Mutating a minibinder against an AcrR family regulator

The target is an AcrR family transcriptional regulator from Microlunatus, possibly one domain of it: MAVQRGILNVGAIIEHGIALADAGGLDAVSMRAIAERLGTGVMSLYRHVPNKEALIGLMVDTVSDRYSYPDHSDLDWRQSLTVLARTDWAMYLDHPWTLVASATSRPPVGPSTVRAMEWAYSAIAELGLSAQDTTGVIMAVTVHVQGVARQAIAERRLAEATGVDAAEWWRQQLTALDSGDHPLLEPIVQGFVEGDTERWLEFDLKLILDGVERRAAR

The starting design, a 69-residue minibinder: SPEDDQIISRLDELLIIFGREEVGMSEDDIAANVDALGEADNEAEFLAAFKERLGAELDRRFRAFVARQ

Computed backbone of the complex, before any changes:
């Protein structure tokens, strides 16, 4: 049913934008494409959302709102930062365009993202760190998850496109290279063959949290 | 094309700003103009339709406005 005559709402615009982004990335999102899907004139959309940038911000905030955070009373600070990392990971893998929109120096900021930031900040308040150090800890976790998720998404796309997964690709590199001049090449390749991005995320998170613990003990 | 869709969406946004801020069009006139140009599939079609609908003077002013952005 067309929603042209004032039954159009910002929620419908956002959901169609999310559907387009899920199917074809942020480049598939346009105000005209959404208007076509809704069966309405594009100006009806502009009365609710001023431009694509604003829409993407609303889309990220809407997707972020689908993820809930437990009460801190059930978790210690390490567990809380682990929940933060795994929640971001799940969102980025489920909706890769949210990574593209979020991994920037000026990410979208809305009610859901503010709640997540407040939850994260309160998660480590017991550590007694300065505001600067607290932000630094949250950023260390957040930026690292973004980096590992980017690698995981890229690898998923390459495996689908080529029919060759990362382990097989790395074994081919060992065969193609002369390991005689490079004594660490075989163990390096073995590390990539046996690893995966999710295991690296968990390993790296432990290193970060161990460092946070040492910082807070000072 | 995705590239054309992005360019046309930007032109829609600039038309709205131009109409509201540069010309002082009513909101109804802005909406009518944006909707009338809705059949354009690329930049050349958009600008041609703009000129046909809004005339040479507004076309000149719009092109100058777009260039300043």
């Amino acid at each position: 049913m067309a929603v042209q005559r004032g039954i159009l709402n910002v929620g419908a615009i956002i959901e169609h934008g999310i559907a387009l982004a899920d199917a074809g990335g942020l480049d598939a999102v346009s105000m005209r494409a959404i208007a076509e899907r809704l069966g309405t004139g594009v100006m009806s959309l502009y009365r609710h959302v001023p431009n694509k940038e604003a829409l993407i911000g609303l889309m990220v905030d809407t997707v972020s709102d689908r993820y809930s955070y437990p009460d801190h009373s059930d978790l210690d600070w390490r567990q809380s930062l682990t929940v933060l990392a795994r929640t971001d990971w799940a969102m980025y893998l489920d909706h890769p365009w949210t990574l593209v929109a979020s991994a920037t120096s000026r990410p979208p900021v809305g009610p859901s993202t503010v709640r997540a930031m407040e939850w994260a900040y309160s998660a480590i308040a017991e550590l007694g760190l300065s505001a600067q150090d607290t932000t630094g800890v949250i950023m260390a976790v957040t930026v690292h998850v973004q980096g590992v998720a980017r690698q995981a998404i890229a690898e998923r796309r390459l495996a689908e496109a080529t029919g060759v997964d990362a382990a097989e690709w790395w074994r081919q590199q060992l065969t193609a290279l002369d390991s005689g001049d490079h004594p660490l090449l075989e163990p390096i390749v073995q590390g990539f063959v046996e690893g995966d991005t999710e295991r690296w995320l968990e390993f790296d998170l432990k290193l970060i949290l161990d460092g946070v613990e040492r910082r807070a003990a000072r | 094309s995705p590239e054309d869709d992005q360019i046309i969406s930007r032109l829609d946004e600039l038309l709205i700003i131009f109409g509201r801020e540069e010309v002082g069009m009513s909101e109804d006139d802005i909406a009518a103009n944006v909707d009338a140009l809705g059949e354009a599939d690329n930049e050349a079609e958009f600008l041609a339709a703009f000129k046909e609908r809004l005339g040479a003077e507004l076309d000149r002013r719009f092109r100058a406005f777009v260039a300043r952005q």

Everything said here about structures and binding comes from computational prediction, not measurement.

We begin with G38A/D41P, taking the starting design as our reference. The binder's G38, in helix 2, hydrogen-bonds through its backbone to target R32, while its loop residue D41 makes no lasting contact. Might this candidate be expected to bind more poorly? No, binding should be similar, so the reference stays. Alanine keeps the bond, which needs no particular side chain, and proline stays clear of the target.

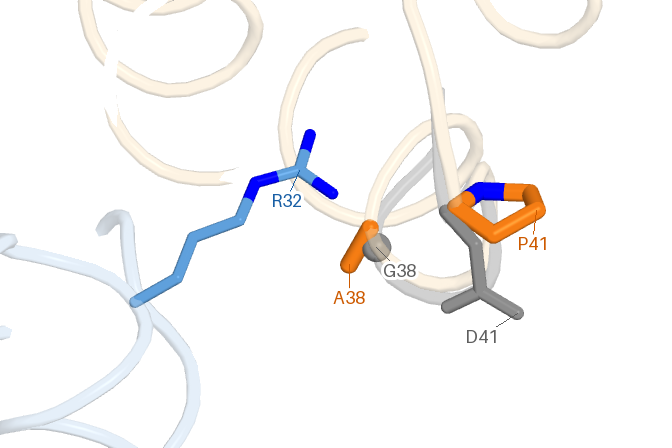
G38A/D41P with target R32, showing old side chains in gray, new ones in orange and target residues in blue. Each close-up shows one of several predicted models, with close polar atoms joined by dashes; the description keeps to bonds found in a majority of the models.

Next comes P2E/D12F/E13D/V34M. In helix 1, P2 grazes target D27, D12 forms a salt bridge with target R32 and lies against Y46, and E13 engages target Y46, N51 and the K52 backbone. V34 rests on target M43. Would these mutations help or hurt? Hurt, and badly, the prediction says. No reliable bound structure emerges. Shortening E13 or crowding position 12 could be responsible, but we cannot separate the mutations.

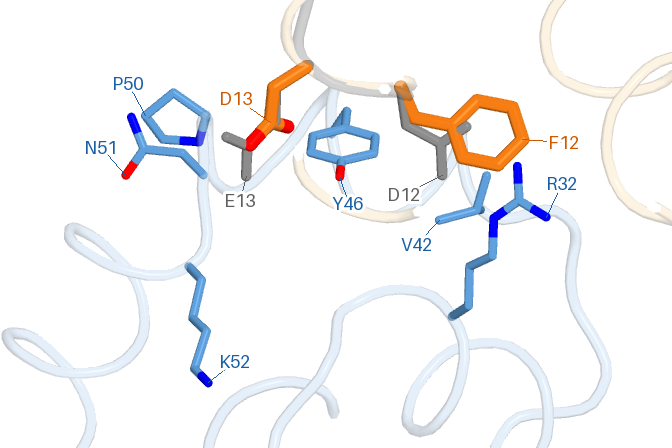
E13D and D12F, laid onto the reference pose, with target R32, V42, Y46, P50, N51 and K52.

In P2G/Q6L/D35Q/E39F, Q6 hydrogen-bonds to target K52 and the backbone of D27 and V29. P2, D35 and E39 only brush the target. Does this set help or hurt? It is predicted to hurt, leaving the binder's placement uncertain. Leucine cannot make glutamine's side-chain hydrogen bonds, which may be part of the cost.

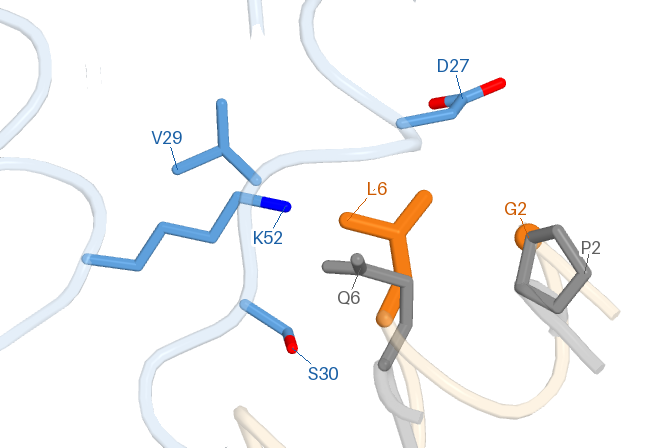
Q6L and P2G with target D27, V29, S30 and K52.

Consider I8E/S9T/A31E/L37I. The binder's I8 and A31 lean on target R32 and M43 respectively, while the backbones of S9 and L37 bond to target Y46 and R32. Where does this candidate land relative to the reference? Below it in predicted binding, with no trustworthy pose. Putting charges at two nonpolar contacts is one plausible cause.

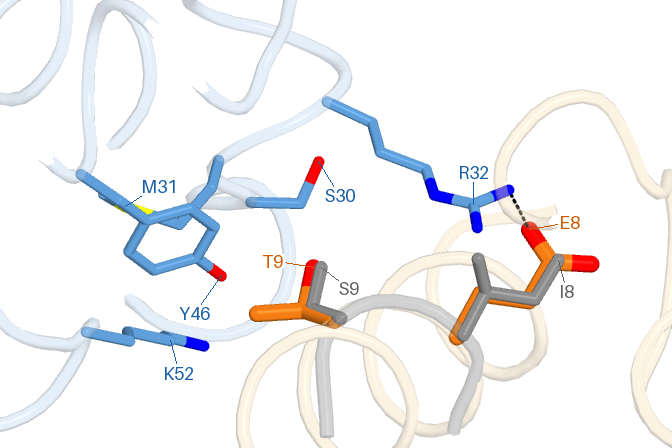
S9T and I8E with target S30, M31, R32, Y46 and K52.

Now take S9D/D41P. S9 offers its backbone hydrogen bond to target Y46, and the binder's D41 has no steady partner. Would you expect this pair to destabilise the complex? No, the complex is predicted to be much more stable, and it becomes the reference.

D9 nestles against target S30, M31 and K52, hydrogen-bonds to the M31 backbone and forms a salt bridge with K52. Binder E13 gains a hydrogen bond to target Y46, and P2 and D5 settle against target D27 and S30, though D12 leaves Y46. A carboxylate suits a site offering both a backbone amide and a lysine. Since P41 still makes no contact, aspartate is the likelier cause, although it is not tested alone.

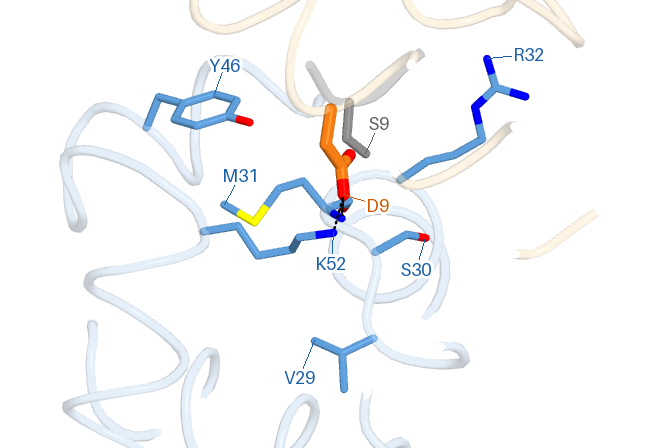
S9D with target V29, S30, M31, R32, Y46 and K52.

D9I/E13R replaces both acidic residues that hold target K52, one by its side chain and one by its backbone. Is this a stronger binder, a weaker one, or no change? A far weaker one is predicted, without a dependable pose. Isoleucine cannot form the salt bridge, and arginine probably brings unwelcome positive charge near the lysine.

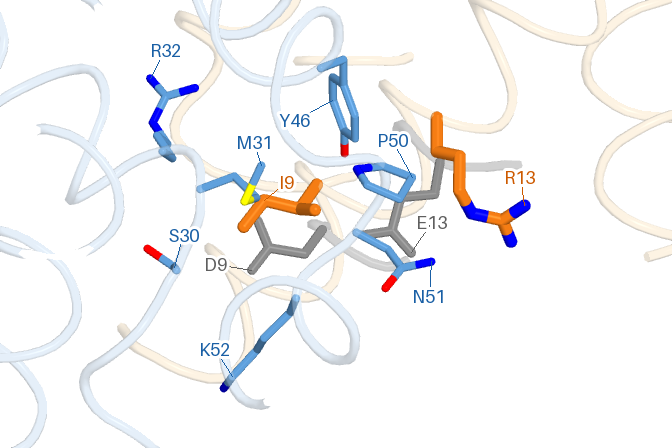
D9I and E13R with target S30, M31, R32, Y46, P50, N51 and K52.

D9L/A40I changes the aspartate at target S30, M31 and K52, along with a loop alanine whose backbone bonds to target R32. Should we expect poorer binding? Yes, much poorer, and the binder cannot be placed with confidence. Leucine is roughly aspartate's shape without its polarity, which suggests that filling the space is not enough, though A40I may contribute.

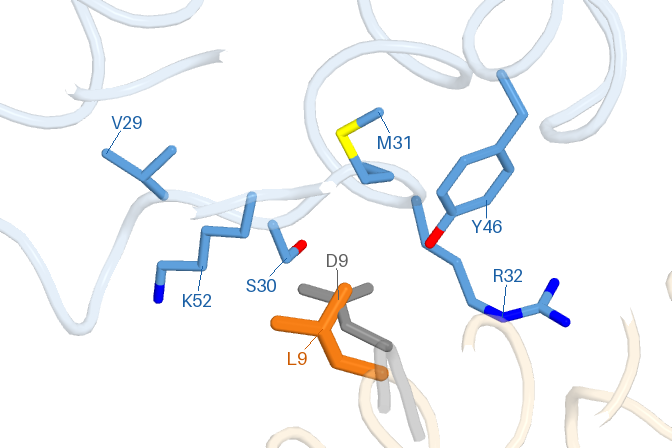
D9L with target V29, S30, M31, R32, Y46 and K52.

With E13K/I16M, we alter the glutamate at target Y46, N51 and K52 and the isoleucine lying across target M43 and Y46. Would that help or hurt the interaction? It is predicted to hurt severely, and no clear pose results. Charge reversal at 13 is again a suspect, as lysine cannot accept hydrogen bonds the way glutamate does, but I16M is not cleared.

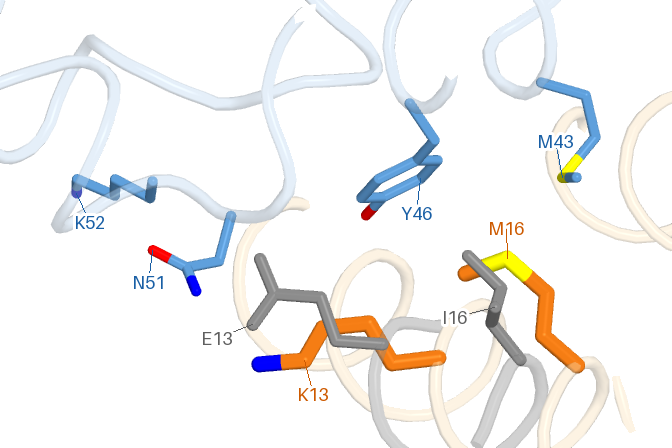
E13K and I16M with target M43, Y46, N51 and K52.

K51E reverses a charge in the binder's helix 3, where the lysine has no regular target contact. Does it help or hurt? Neither, by prediction, and we keep the reference. The glutamate finds no partner either, so charge here seems to matter little.

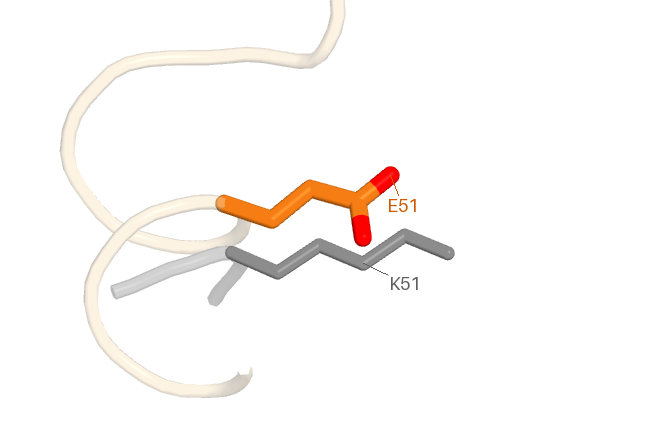
K51E, with no target residue near enough to draw.

Now G38A comes alone, at the glycine whose backbone bonds to target R32. Where does it land against the reference? Above it in predicted binding, so it is carried forward. A38 retains the bond, and the backbone of binder L37 also engages R32. Alanine favors helices more than glycine does and may steady this end of helix 2. The contacts do not explain why G38A/D41P brought no gain in the starting design.

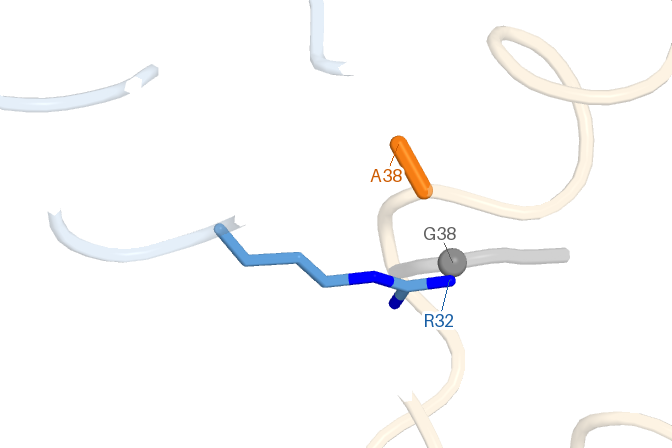
G38A with target R32.

In I16R/I30G/D35A/L37P, binder I16 and I30 both press on target M43, I16 also meeting Y46. D35 skims target G41, V42 and M43, and the L37 backbone bonds to target R32. Is the complex likely to be destabilised? Yes, greatly, with no convincing pose predicted. The mutations remove nonpolar cover from M43, and glycine and proline may also disrupt helix 2.

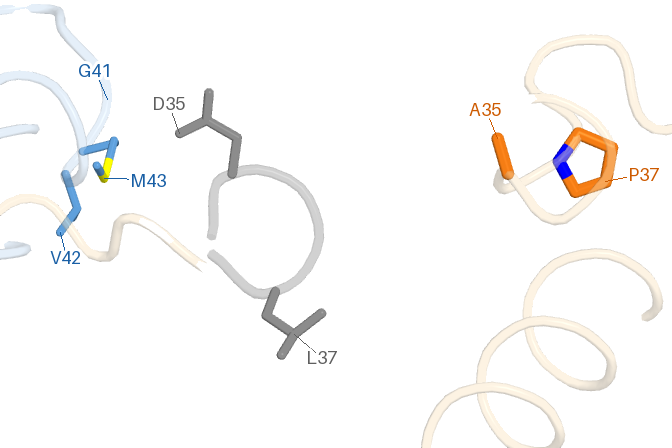
D35A and L37P, laid onto the reference pose, with target G41, V42 and M43.

D9S/A38G/E45A/L47Q restores two starting residues, replacing the aspartate paired with target K52 and the alanine bonded to target R32. The other two sites, in helix 3, lack steady contacts. Stronger, weaker or unchanged? Much weaker, as modelled.

S9 bonds to target R32 and Y46 but has no grip on K52, and G38 hardly reaches R32. Binder D5 and Q6 find new bonds, while I8 and D12 lose target R32 and I30 loses M43. The two reversions are the likely cause, consistent with the earlier gains.

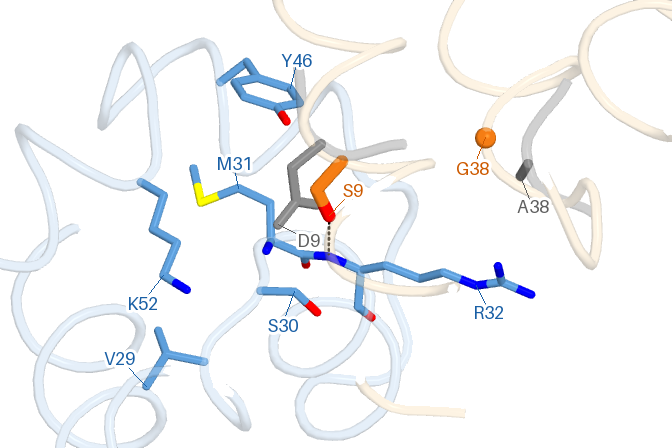
D9S and A38G with target V29, S30, M31, R32, Y46 and K52.

Next is I8M/E27P/A31L/F46Y. Binder I8 rests on target R32 and A31 on target M43, while binder E27 and F46 just graze M43 and R32 respectively. Might binding be poorer? Yes, that is the prediction. M8 and L31 keep their partners, Y46 of the binder remains marginal, and P27 loses touch. Despite new bonds from binder D5 and Q6, D9 trades target K52 for R32 and E13 loses its hydrogen bond to target Y46. Those losses probably outweigh the gains.

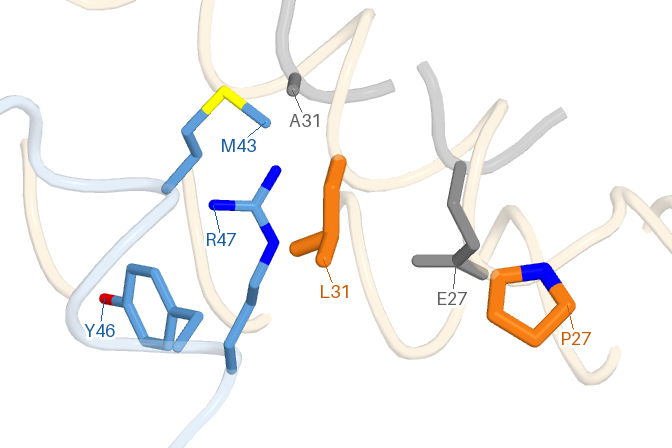
A31L and E27P with target M43, Y46 and R47.

I8P changes only the helix 1 isoleucine that leans on target R32. Would it help or hurt? It is expected to hurt. Proline still meets R32, and binder D35 gains bonds to the backbone of target V42 and M43, but D9 loses target K52 and L37 loses R32. Proline may distort the helix just enough to misplace the neighboring aspartate.

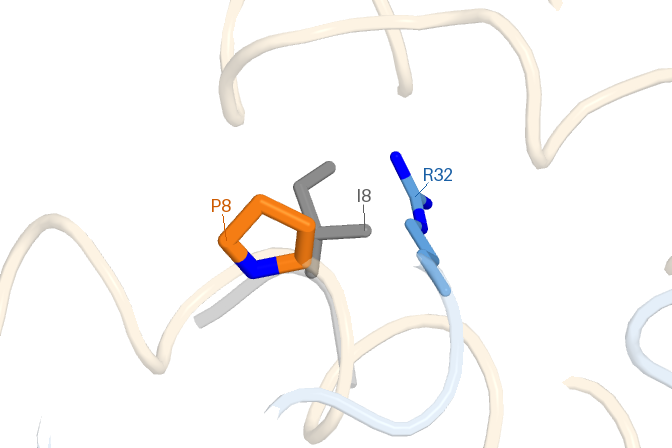
I8P with target R32.

E13F/A40D replaces the glutamate bonded to target Y46 and K52 and the alanine whose backbone holds target R32. Help or hurt? A large loss is predicted, and the pose is unresolved. Phenylalanine cannot make glutamate's hydrogen bonds. Every replacement of E13 has fared badly, although each came with other mutations.

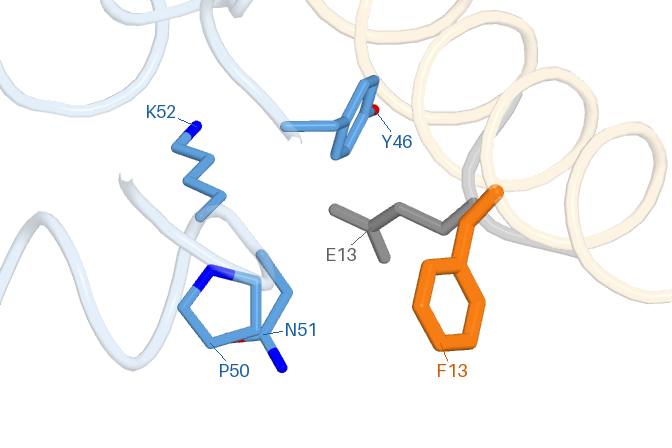
E13F with target Y46, P50, N51 and K52.

In P2S/Q6N/D35N/A40E, the first three residues now touch the target only lightly, and the A40 backbone bonds to target R32. Where does this candidate land? Below the reference in predicted binding. N6 bonds to target K52, N35 bonds to the backbone of target V42 and M43, and E40 keeps R32. Yet binder D9 packs less against K52 and E13 loses its hydrogen bond to target Y46. New bonds elsewhere apparently do not compensate.

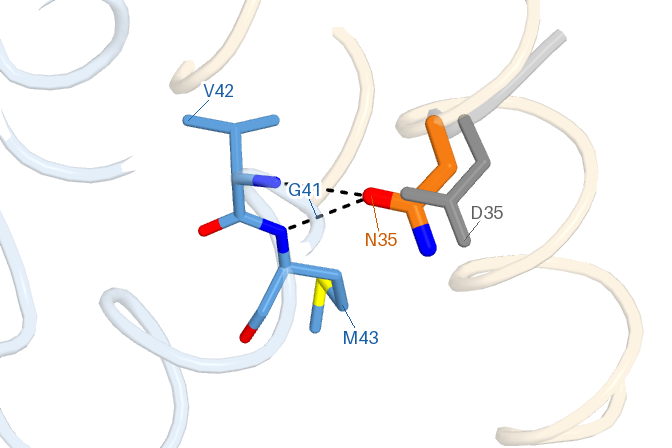
D35N with target G41, V42 and M43.

D5A trims a helix 1 aspartate lying against target S30. Would you expect a less stable complex? No, stability likely stays about the same, and the reference is retained. Alanine scarcely reaches S30, so this contact seems to contribute little.

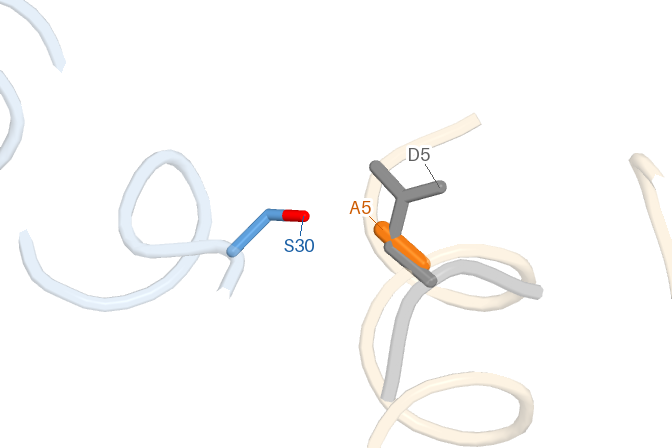
D5A with target S30.

Consider D12A/I17P/G19A/A44E. D12 forms a salt bridge with target R32, and the other three have no steady contacts. Stronger, weaker or no change? Stronger, by prediction, and this becomes the reference.

A12 only brushes target Y46, and P17, A19 and E44 make no lasting contact. Binder D5 takes over the salt bridge with target R32, the D9 backbone bonds to target Y46, and D35 meets target G41, while I8 and L37 let go of R32. A smaller residue at 12 may let helix 1 settle differently, but no single mutation can take the credit.

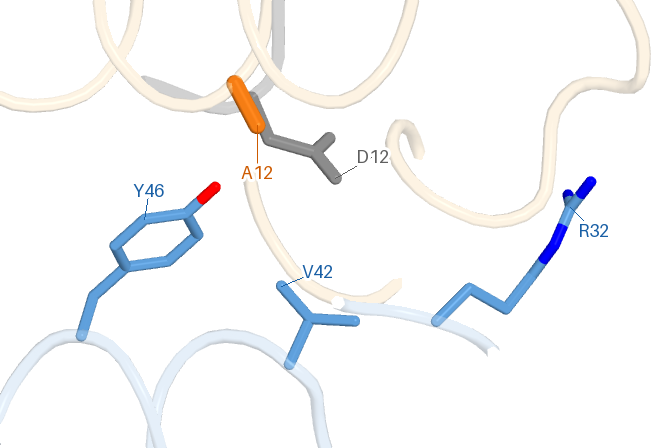
D12A with target R32, V42 and Y46.

That candidate is the best overall. It carries S9D/D12A/I17P/G19A/G38A/D41P/A44E, has a confidently modelled interface, and is predicted to bind far better than the start.

Its sequence is: SPEDDQIIDRLAELLIPFAREEVGMSEDDIAANVDALAEAPNEEEFLAAFKERLGAELDRRFRAFVARQ

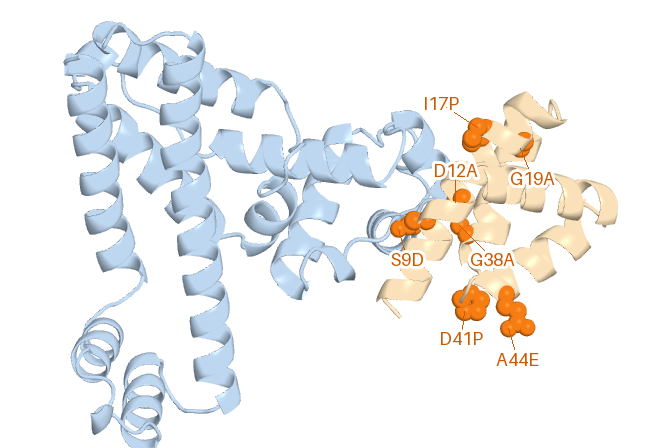
The final complex, with the target pale blue, the binder pale orange and side chains that differ from the start as orange spheres.

So what does this target want? The predictions favor two acidic residues on helix 1: aspartate at 9 for target K52 and the M31 backbone, and glutamate at 13 for target Y46, N51 and the K52 backbone. They favor keeping nonpolar side chains at binder positions 16, 30, 31 and 34 around target M43, with D35 bonding to the backbone of target V42 and M43. Target R32 is held by the binder's backbone at 38 to 40, with alanine preferred to glycine at 38, and by a salt bridge that can come from D5 in place of D12.

The predictions argue against hydrophobic residues at 9, basic or aromatic ones at 13, proline at 8, and stripping the nonpolar cover from target M43, though most of that evidence comes from combined mutations. Above all, they disfavor gaining peripheral contacts at the expense of those made by D9 and E13.